The surface this binder covers runs from a largely nonpolar helical stretch, across strands bearing aromatic and charged side chains, to several loops. It belongs to a DUF6431 domain-containing protein from Carboxydothermus pertinax, and the binder is an 81-residue miniprotein that meets it with two helices.

Target sequence: MIFYDFGLSVREYARRGKKNDFPEVDICPHCKGHIRLLRHGFYFRYAITNNNDFSIPICRLRCPSCGKTVSIIPSFLLPYFQHSVATILIKL

Starting binder: SKKKKKLMRFKRDMMELFKDFRKDQYKMLDRMKKKYAKGGKKGMKKYNKMKKDMEKQMEEMMNEAYEEALSEAKSKIAKMN

The predicted pose of the binder on its target:
């Protein structure tokens, strides 16, 4: 998975849906190849705020070299997760 | 061994992170329960379905994140002298 900060609230991301500005990815996180990942559809996830829940699209990419898929995950779905995981890995 | 201890500490730290994340998610689900309860039996049926889907979603995302982080941790540990 690739965490991405869209710079939008959950509501704004949900409103834009599949029309969000999804990033281009030029490195496969699985095979480490320098290759443009290709759009491979969407699936839907719930995103909860204090007062509301939303159904949001998750953009899926595919590596044309290794064939594996990668999701672009809005960072608001897993708040603080990237930083916490990075801290754990640095402590090794 | 040192490398085994580092890997076990990594796994423990990741499980603690997931525990904290689950706790926060269940707090949010509990707040949403009150909103859905206003719809009576049908409202609670919608809530229970959403909760079940959210639980599955959360575990799938955490498992994927764990496997990616574990792979990186093993690579890092293997490069240590």
């Amino acid at each position: 998975m690739i965490f991405y900060d869209f710079g939008l609230s959950v509501r704004e991301y949900a409103r834009r849906g599949k029309k969000n500005d999804f990033p281009e990815v030029d490195i496969c996180p699985h095979c480490k190849g320098h290759i443009r990942l290709l759009r491979h559809g969407f699936y839907f996830r719930y995103a909860i705020t204090n007062n509301n829940d939303f159904s949001i699209p998750i953009c899926r990419l595919r590596c044309p070299s290794c064939g594996k898929t990668v999701s672009i995950i809005p960072s608001f779905l897993l708040p603080y997760f990237q930083h916490s995981v990075a801290t754990i890995l640095i402590k090794l | 061994s040192k490398k085994k201890k580092k890997l076990m500490r990594f796994k423990r730290d990741m499980m603690e992170l997931f525990k904290d994340f689950r706790k926060d998610q269940y707090k949010m689900l509990d707040r949403m329960k009150k909103k859905y309860a206003k719809g009576g039996k049908k409202g609670m049926k919608k809530y229970n379905k959403m909760k079940k889907d959210m639980e599955k979603q959360m575990e799938e995302m955490m498992n994927e994140a764990y496997e990616e982080a574990l792979s990186e941790a093993k690579s890092k540990i293997a490069k240590m002298n």

All structures here come from models, and every effect on binding is predicted from them, not measured. Mutations are always in the binder. Each mutant is built on, and compared with, the baseline, meaning the best design so far.

What does K35S+M50H+Q57E+E68W do to the starting design? The modelled interaction gets much weaker. Binder Glu57 forms a salt bridge with target Arg45, but gives up the glutamine's hydrogen bond to the backbone of target Tyr46. Binder Ser35 and His50 hold no steady contacts, and Trp68 leaves target Met1 for Val85 and Leu89. The whole pose shifts, so the blame is hard to place.

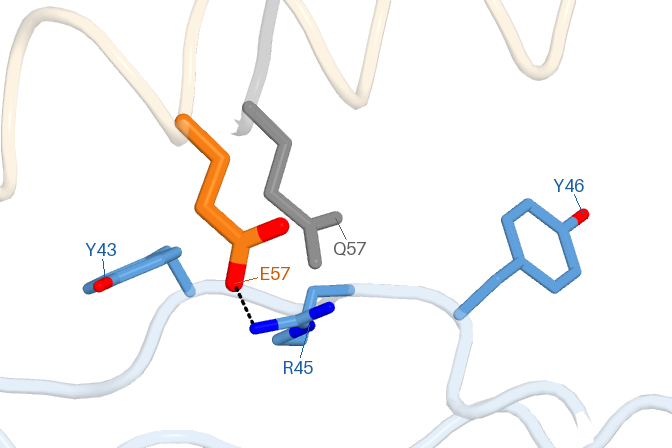
Q57E beside target Tyr43, Arg45 and Tyr46, with the old side chain gray, the new one orange and target residues blue. Throughout, dashed lines are the polar contacts of just the one model drawn; the text follows the consensus of the predictions, so the two can differ.

How does K35R+E64K+A65P+K76I compare? It underperforms badly in silico, with no reliable placement on the target. In the baseline, binder Glu64 and Ala65 both touch target Met1, and binder Lys76 hydrogen-bonds to the backbone of target Leu89. A proline inside helix 2, a charge reversal and a lost hydrogen-bond donor are all plausible causes.

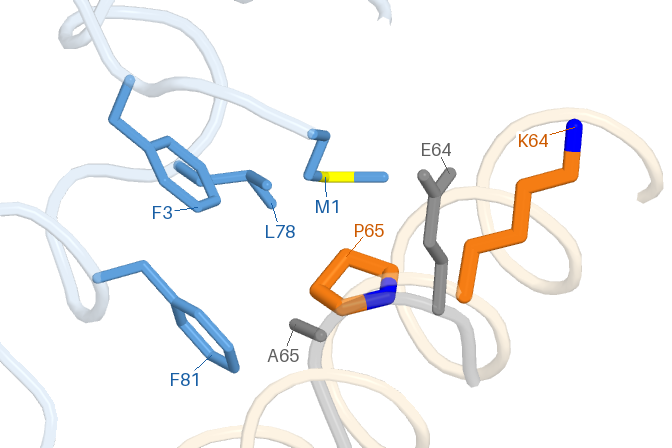
A65P and E64K near target Met1, Phe3, Leu78 and Phe81.

What follows from D53L+Q57R+E64M+I77M? The modelled interaction is far weaker, and the binding mode is uncertain. Binder Gln57 lay against target Arg45, where a second arginine may be repelled. Methionine at binder position 64 also lacks the carboxylate that hydrogen-bonded to the backbone of target Met1.

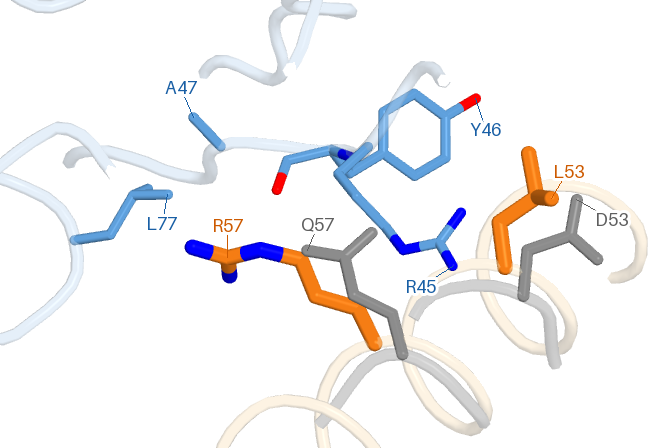
Q57R and D53L near target Arg45, Tyr46, Ala47 and Leu77.

Where does K6Y+L17V+A73R+I77E land? It falls far below the baseline in silico. Binder Val17 still meets target Ser84 and Ile88, but misses Phe81, which the longer leucine reached. Binder Arg73 leans on target Leu92, while Tyr6 and Glu77 lose their hold on it. Poorer coverage of this nonpolar stretch may explain the drop.

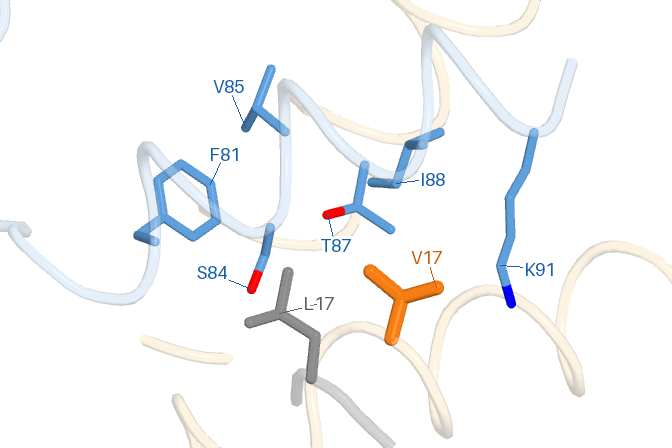
L17V among target Phe81, Ser84, Val85, Thr87 and Ile88.

What is the effect of F10H? This single mutation makes the modelled interaction much weaker and leaves no dependable pose. Binder Phe10 rested against target Ile88 and Leu89. Histidine keeps a ring but is smaller and more polar, which suggests that this aliphatic patch needs a sizeable nonpolar partner.

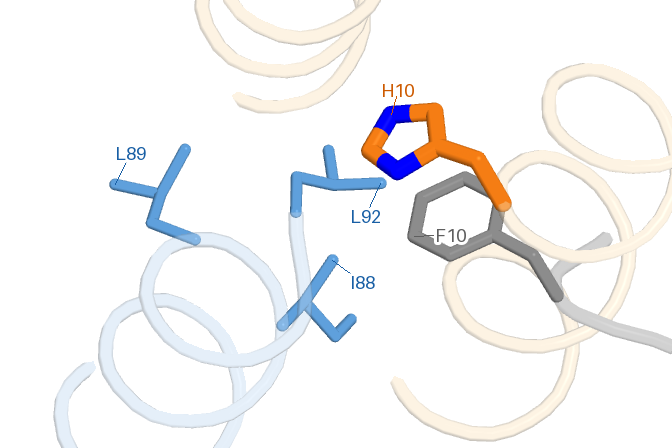
F10H beside target Ile88, Leu89 and Leu92.

How does M28Y+M54E+E64Q+E72P fare? In silico it underperforms by a wide margin, and the model cannot place it with confidence. Binder Met28 and Met54 both contacted target Ile48, which is unlikely to welcome a glutamate. Proline at binder position 72 may also distort helix 2 near target Leu89.

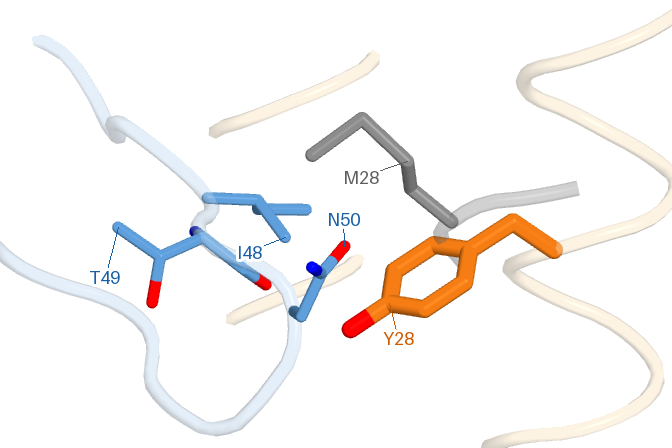
M28Y near target Ile48, Thr49 and Asn50, with the mutant laid onto the baseline's pose.

What happens with D13E+L29V+E64P+E68K? The modelled interaction weakens sharply. Binder Glu13 keeps the aspartate's contact with target Ile88, but Val29 only grazes Ile48. Binder Pro64 and Lys68 lose the hydrogen bonds and packing that the glutamates made with target Met1. That loss, perhaps with helix strain from the proline, is a likely cause.

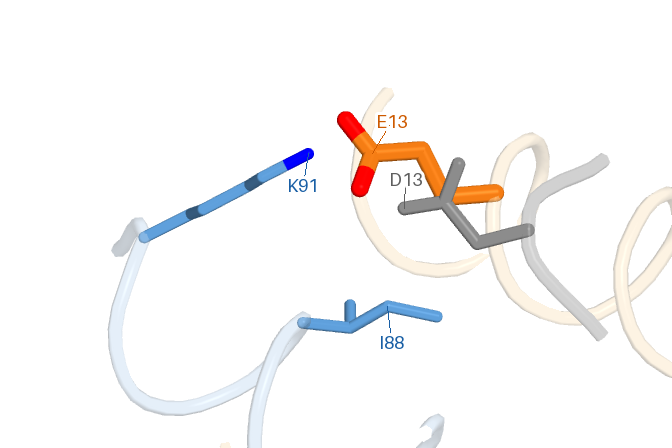
D13E beside target Ile88 and Lys91.

What is the effect of M61D? It outperforms the starting design in silico and becomes the baseline. Binder Met61 touched target Leu78, whereas Asp61 forms a salt bridge with target Arg45. Pairing that positive charge appears to be worth more than the methionine's packing, even though binder Arg9 and Leu29 also lose contacts.

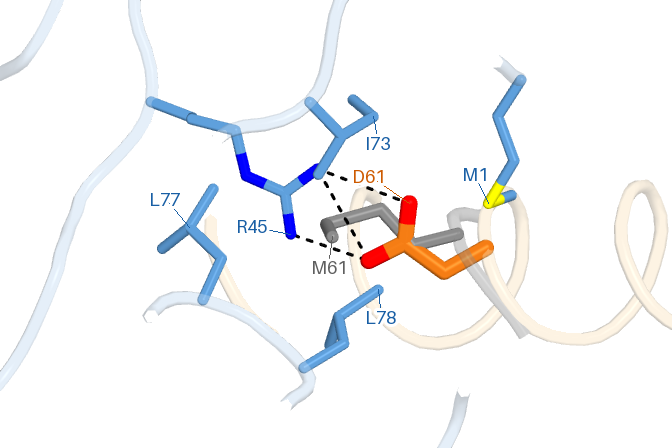
M61D among target Met1, Arg45, Ile73, Leu77 and Leu78.

How does K35R+A65G+E68I+S71V compare? The modelled interaction gets much stronger, and all four mutations are carried forward. Binder Ile68 trades a hydrogen bond to target Met1 for packing against Met1, Pro29 and His30, and binder Val71 reaches target Lys32, where serine had no steady partner. Binder Arg35 hydrogen-bonds to the target backbone from Thr49 to Asn51.

Binder Gly65 largely gives up the alanine's contact with target Phe81, while the unchanged Glu64 gains hydrogen bonds to target Ser71. Helix 2 seems to fit more closely, though no single mutation can take the credit.

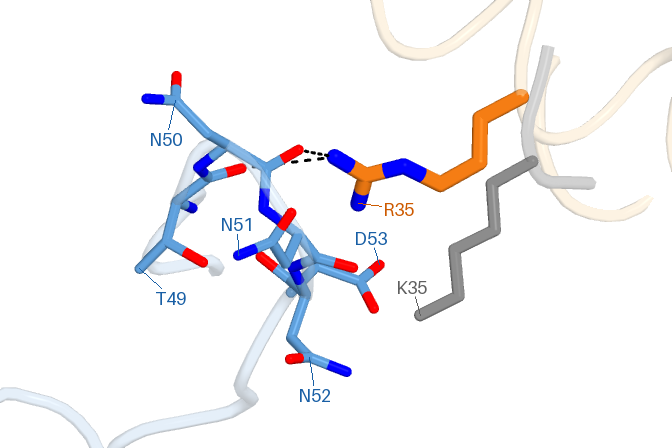
K35R beside the target segment from Thr49 to Asp53.

What does F21H+M28Q+Y36R+D53Q do? It performs about level with the baseline in silico and is not kept. Binder His21 retains target Phe81 but loses Leu78, and binder Gln28 still touches target Ile48. Binder Arg36 replaces a hydrogen bond to target Asp53 with a salt bridge, and binder Gln53 adds a hydrogen bond to the backbone of target Phe44. These positions may be tolerant, or gains and losses may cancel.

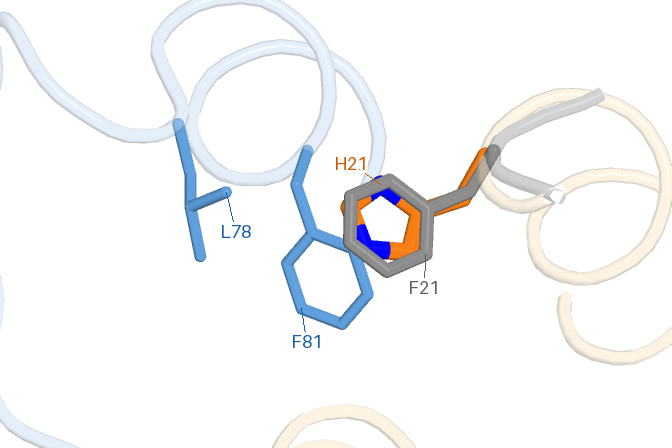
F21H beside target Leu78 and Phe81.

Where does R9E+F18A+E64W+I68T land? It underperforms heavily in silico. Binder Glu9 removes a like-charge pairing with target Lys91, but Ala18 no longer reaches target Phe81. Binder Trp64 lies against target Met1 and Phe3 without the glutamate's hydrogen bonds, and Thr68 loses the isoleucine's contacts with target Met1, Pro29 and His30. Losses on both helices probably outweigh any relief from repulsion.

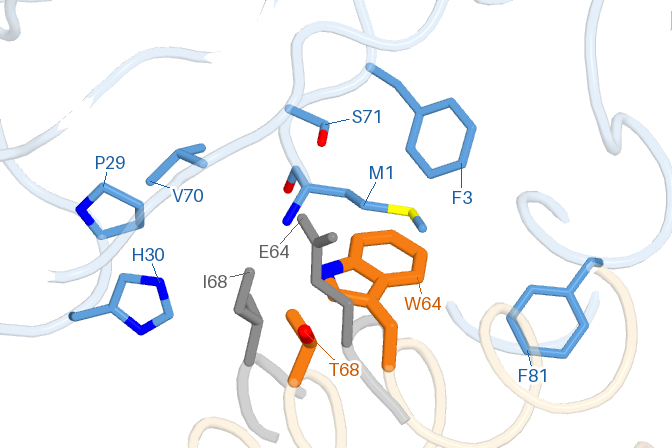
E64W and I68T near target Met1, Phe3, Pro29, His30 and Ser71.

What follows from M28F+R35Y+D61A+E64F? A much weaker modelled interaction results, with no trustworthy pose. Binder Ala61 cannot form the salt bridge to target Arg45, and binder Phe64 cannot supply the side-chain hydrogen bonds to target Met1 and Ser71. Removing both acids is a reasonable explanation, although the aromatic rings at binder positions 28 and 35 may contribute.

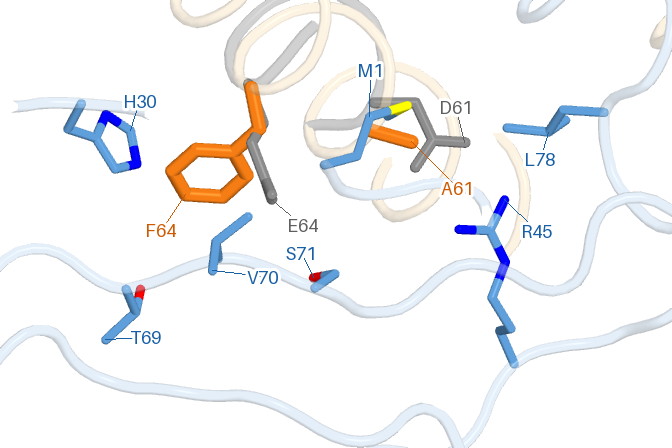
E64F and D61A near target Met1, Arg45, Val70 and Ser71, with the mutant laid onto the baseline's pose.

How does F10V+M54Q+E67Y+I77Y fare? It underperforms the baseline markedly in silico. Binder Val10 touches target Ile88 and Leu92 but no longer Leu89, in keeping with a need for nonpolar bulk here. Binder Gln54 loses target Tyr46, binder Tyr67 gives up a salt bridge with target Lys68, and binder Tyr77 drifts from target Leu92. Any of these could matter.

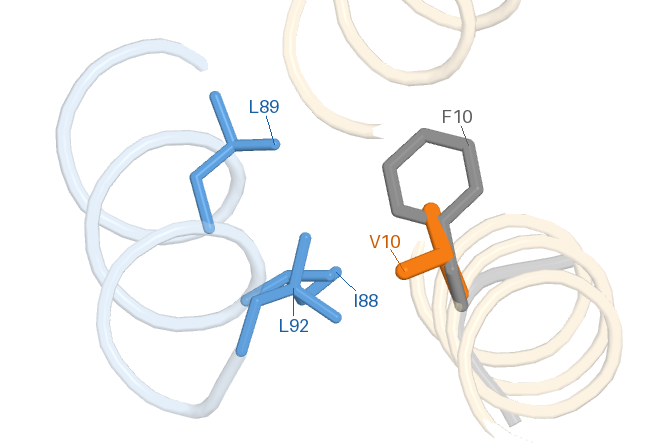
F10V beside target Ile88, Leu89 and Leu92.

What happens with D20S+M28L+R31I+Q57N? The modelled interaction is essentially unchanged, and the baseline stays. Binder Leu28 takes over the methionine's contact with target Ile48, and binder Asn57 keeps target Arg45 while losing Tyr43. Binder Ser20 drops a hydrogen bond to target Tyr80, and Ile31 has no steady partner. A new salt bridge between binder Arg35 and target Asp53 may help offset the losses.

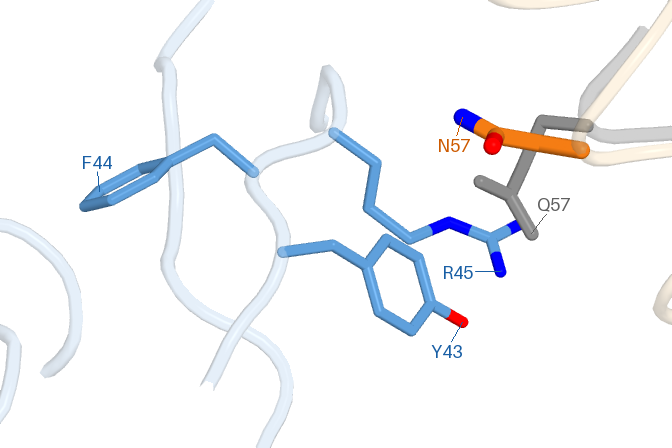
Q57N beside target Tyr43, Phe44 and Arg45.

What is the effect of E72D? It roughly matches the baseline in silico and is not adopted. Like the glutamate, binder Asp72 forms a salt bridge with target Lys32 and touches target Leu89, so either length of acid seems to serve.

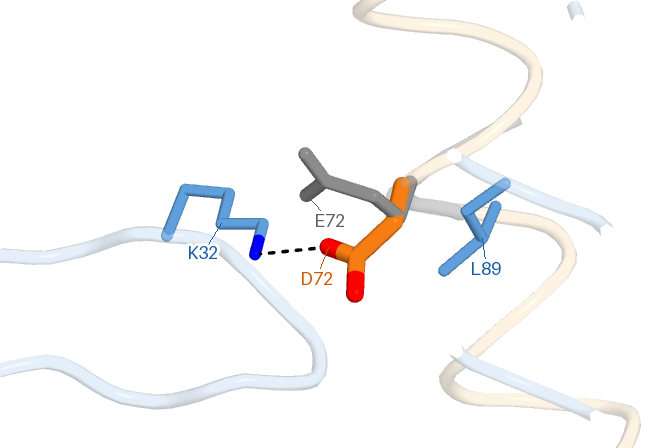
E72D beside target Lys32 and Leu89.

How does D24L+M28L+R35K+Q57N compare? The modelled interaction gets stronger, making this the new baseline. Binder Leu24 settles against target Tyr80, which the aspartate only brushed. Binder Lys35 keeps the backbone hydrogen bond to target Asn51, lets go of Thr49 and Asn50, and forms a salt bridge with target Asp53.

Binder Leu28 and Asn57 behave as in the earlier, neutral mutant that contained them. Nonpolar contact with the target's tyrosine ring is therefore an attractive explanation, but it is not tested alone.

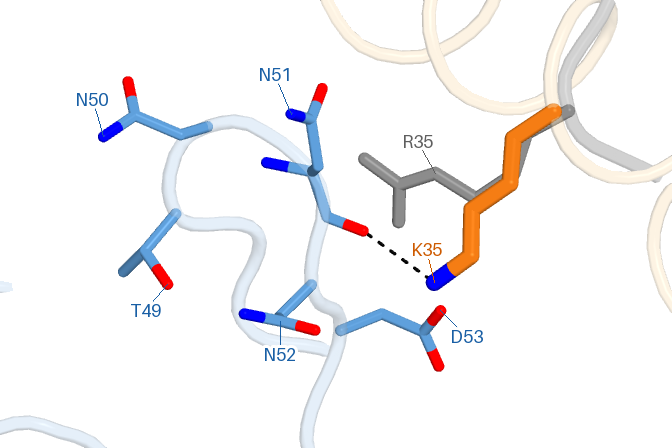
R35K beside the target segment from Thr49 to Asp53.

What does K6A+F21Y+K35R+D53K do? The modelled interaction holds about steady, so the baseline is retained. Binder position 6 remains marginal, and Tyr21 preserves the phenylalanine's contacts with target Leu78 and Phe81. Binder Arg35 hydrogen-bonds to the backbone of target Asn50 in place of the lysine's links to Asn51 and Asp53. Binder Lys53 stays against target Tyr46 and adds a hydrogen bond to the Phe44 backbone.

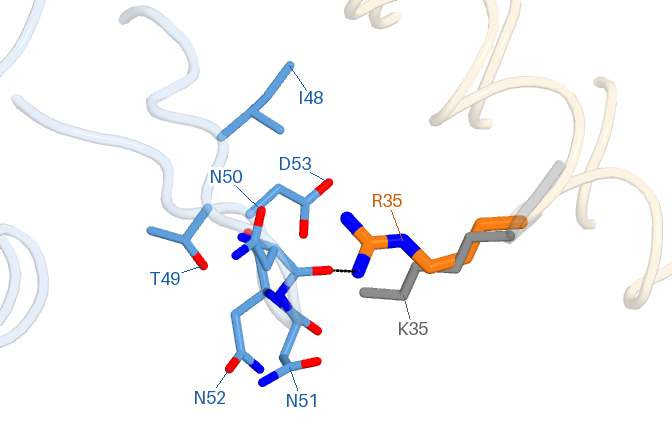
K35R beside the target segment from Ile48 to Asp53.

The best design overall is D24L+M28L+Q57N+M61D+A65G+E68I+S71V, with binder position 35 back at its original lysine. It far outperforms the start in silico, and its interface is predicted with confidence.

Final binder: SKKKKKLMRFKRDMMELFKDFRKLQYKLLDRMKKKYAKGGKKGMKKYNKMKKDMEKNMEEDMNEGYEIALVEAKSKIAKMN

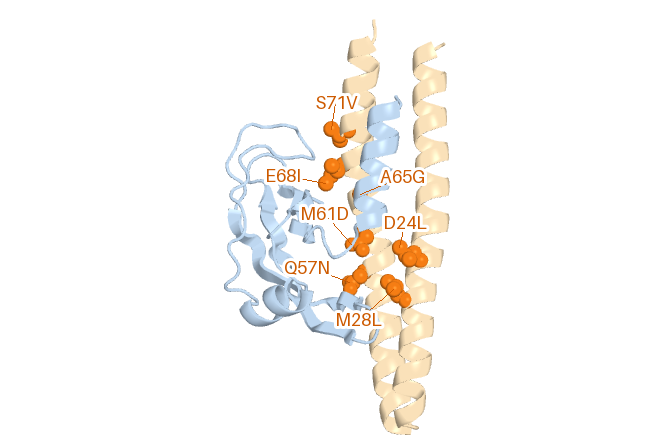
The final complex, with the target pale blue, the binder pale orange and side chains that differ from the start as orange spheres.

What, then, does this target want from a binder? Along helix 1, the predictions favor sizeable nonpolar side chains: binder Phe10, Met14, Leu17 and Phe18 cover target Phe81, Val85, Ile88 and Leu89, and binder Leu24 meets target Tyr80. Phe10 has the most direct support. Farther along, binder Leu28, Met32 and Met54 surround target Ile48, and either lysine or arginine at binder position 35 can engage the target's asparagine loop.

On helix 2, they favor well-placed acids: binder Asp61 against target Arg45, binder Glu64 against target Met1 and Ser71, and either acid at binder position 72 against target Lys32. Every mutant that replaces Glu64 underperforms, though always with other mutations present. Branched nonpolar residues at binder positions 68 and 71 appear to suit the target's Pro29 to Lys32 loop, while binder positions 21, 36 and 53 seem more forgiving.

The predictions argue against a smaller or more polar residue at binder position 10. Less directly, they discourage trimming the other nonpolar residues facing the target's helical stretch, removing the acids at binder positions 61 and 64, or placing proline within helix 2.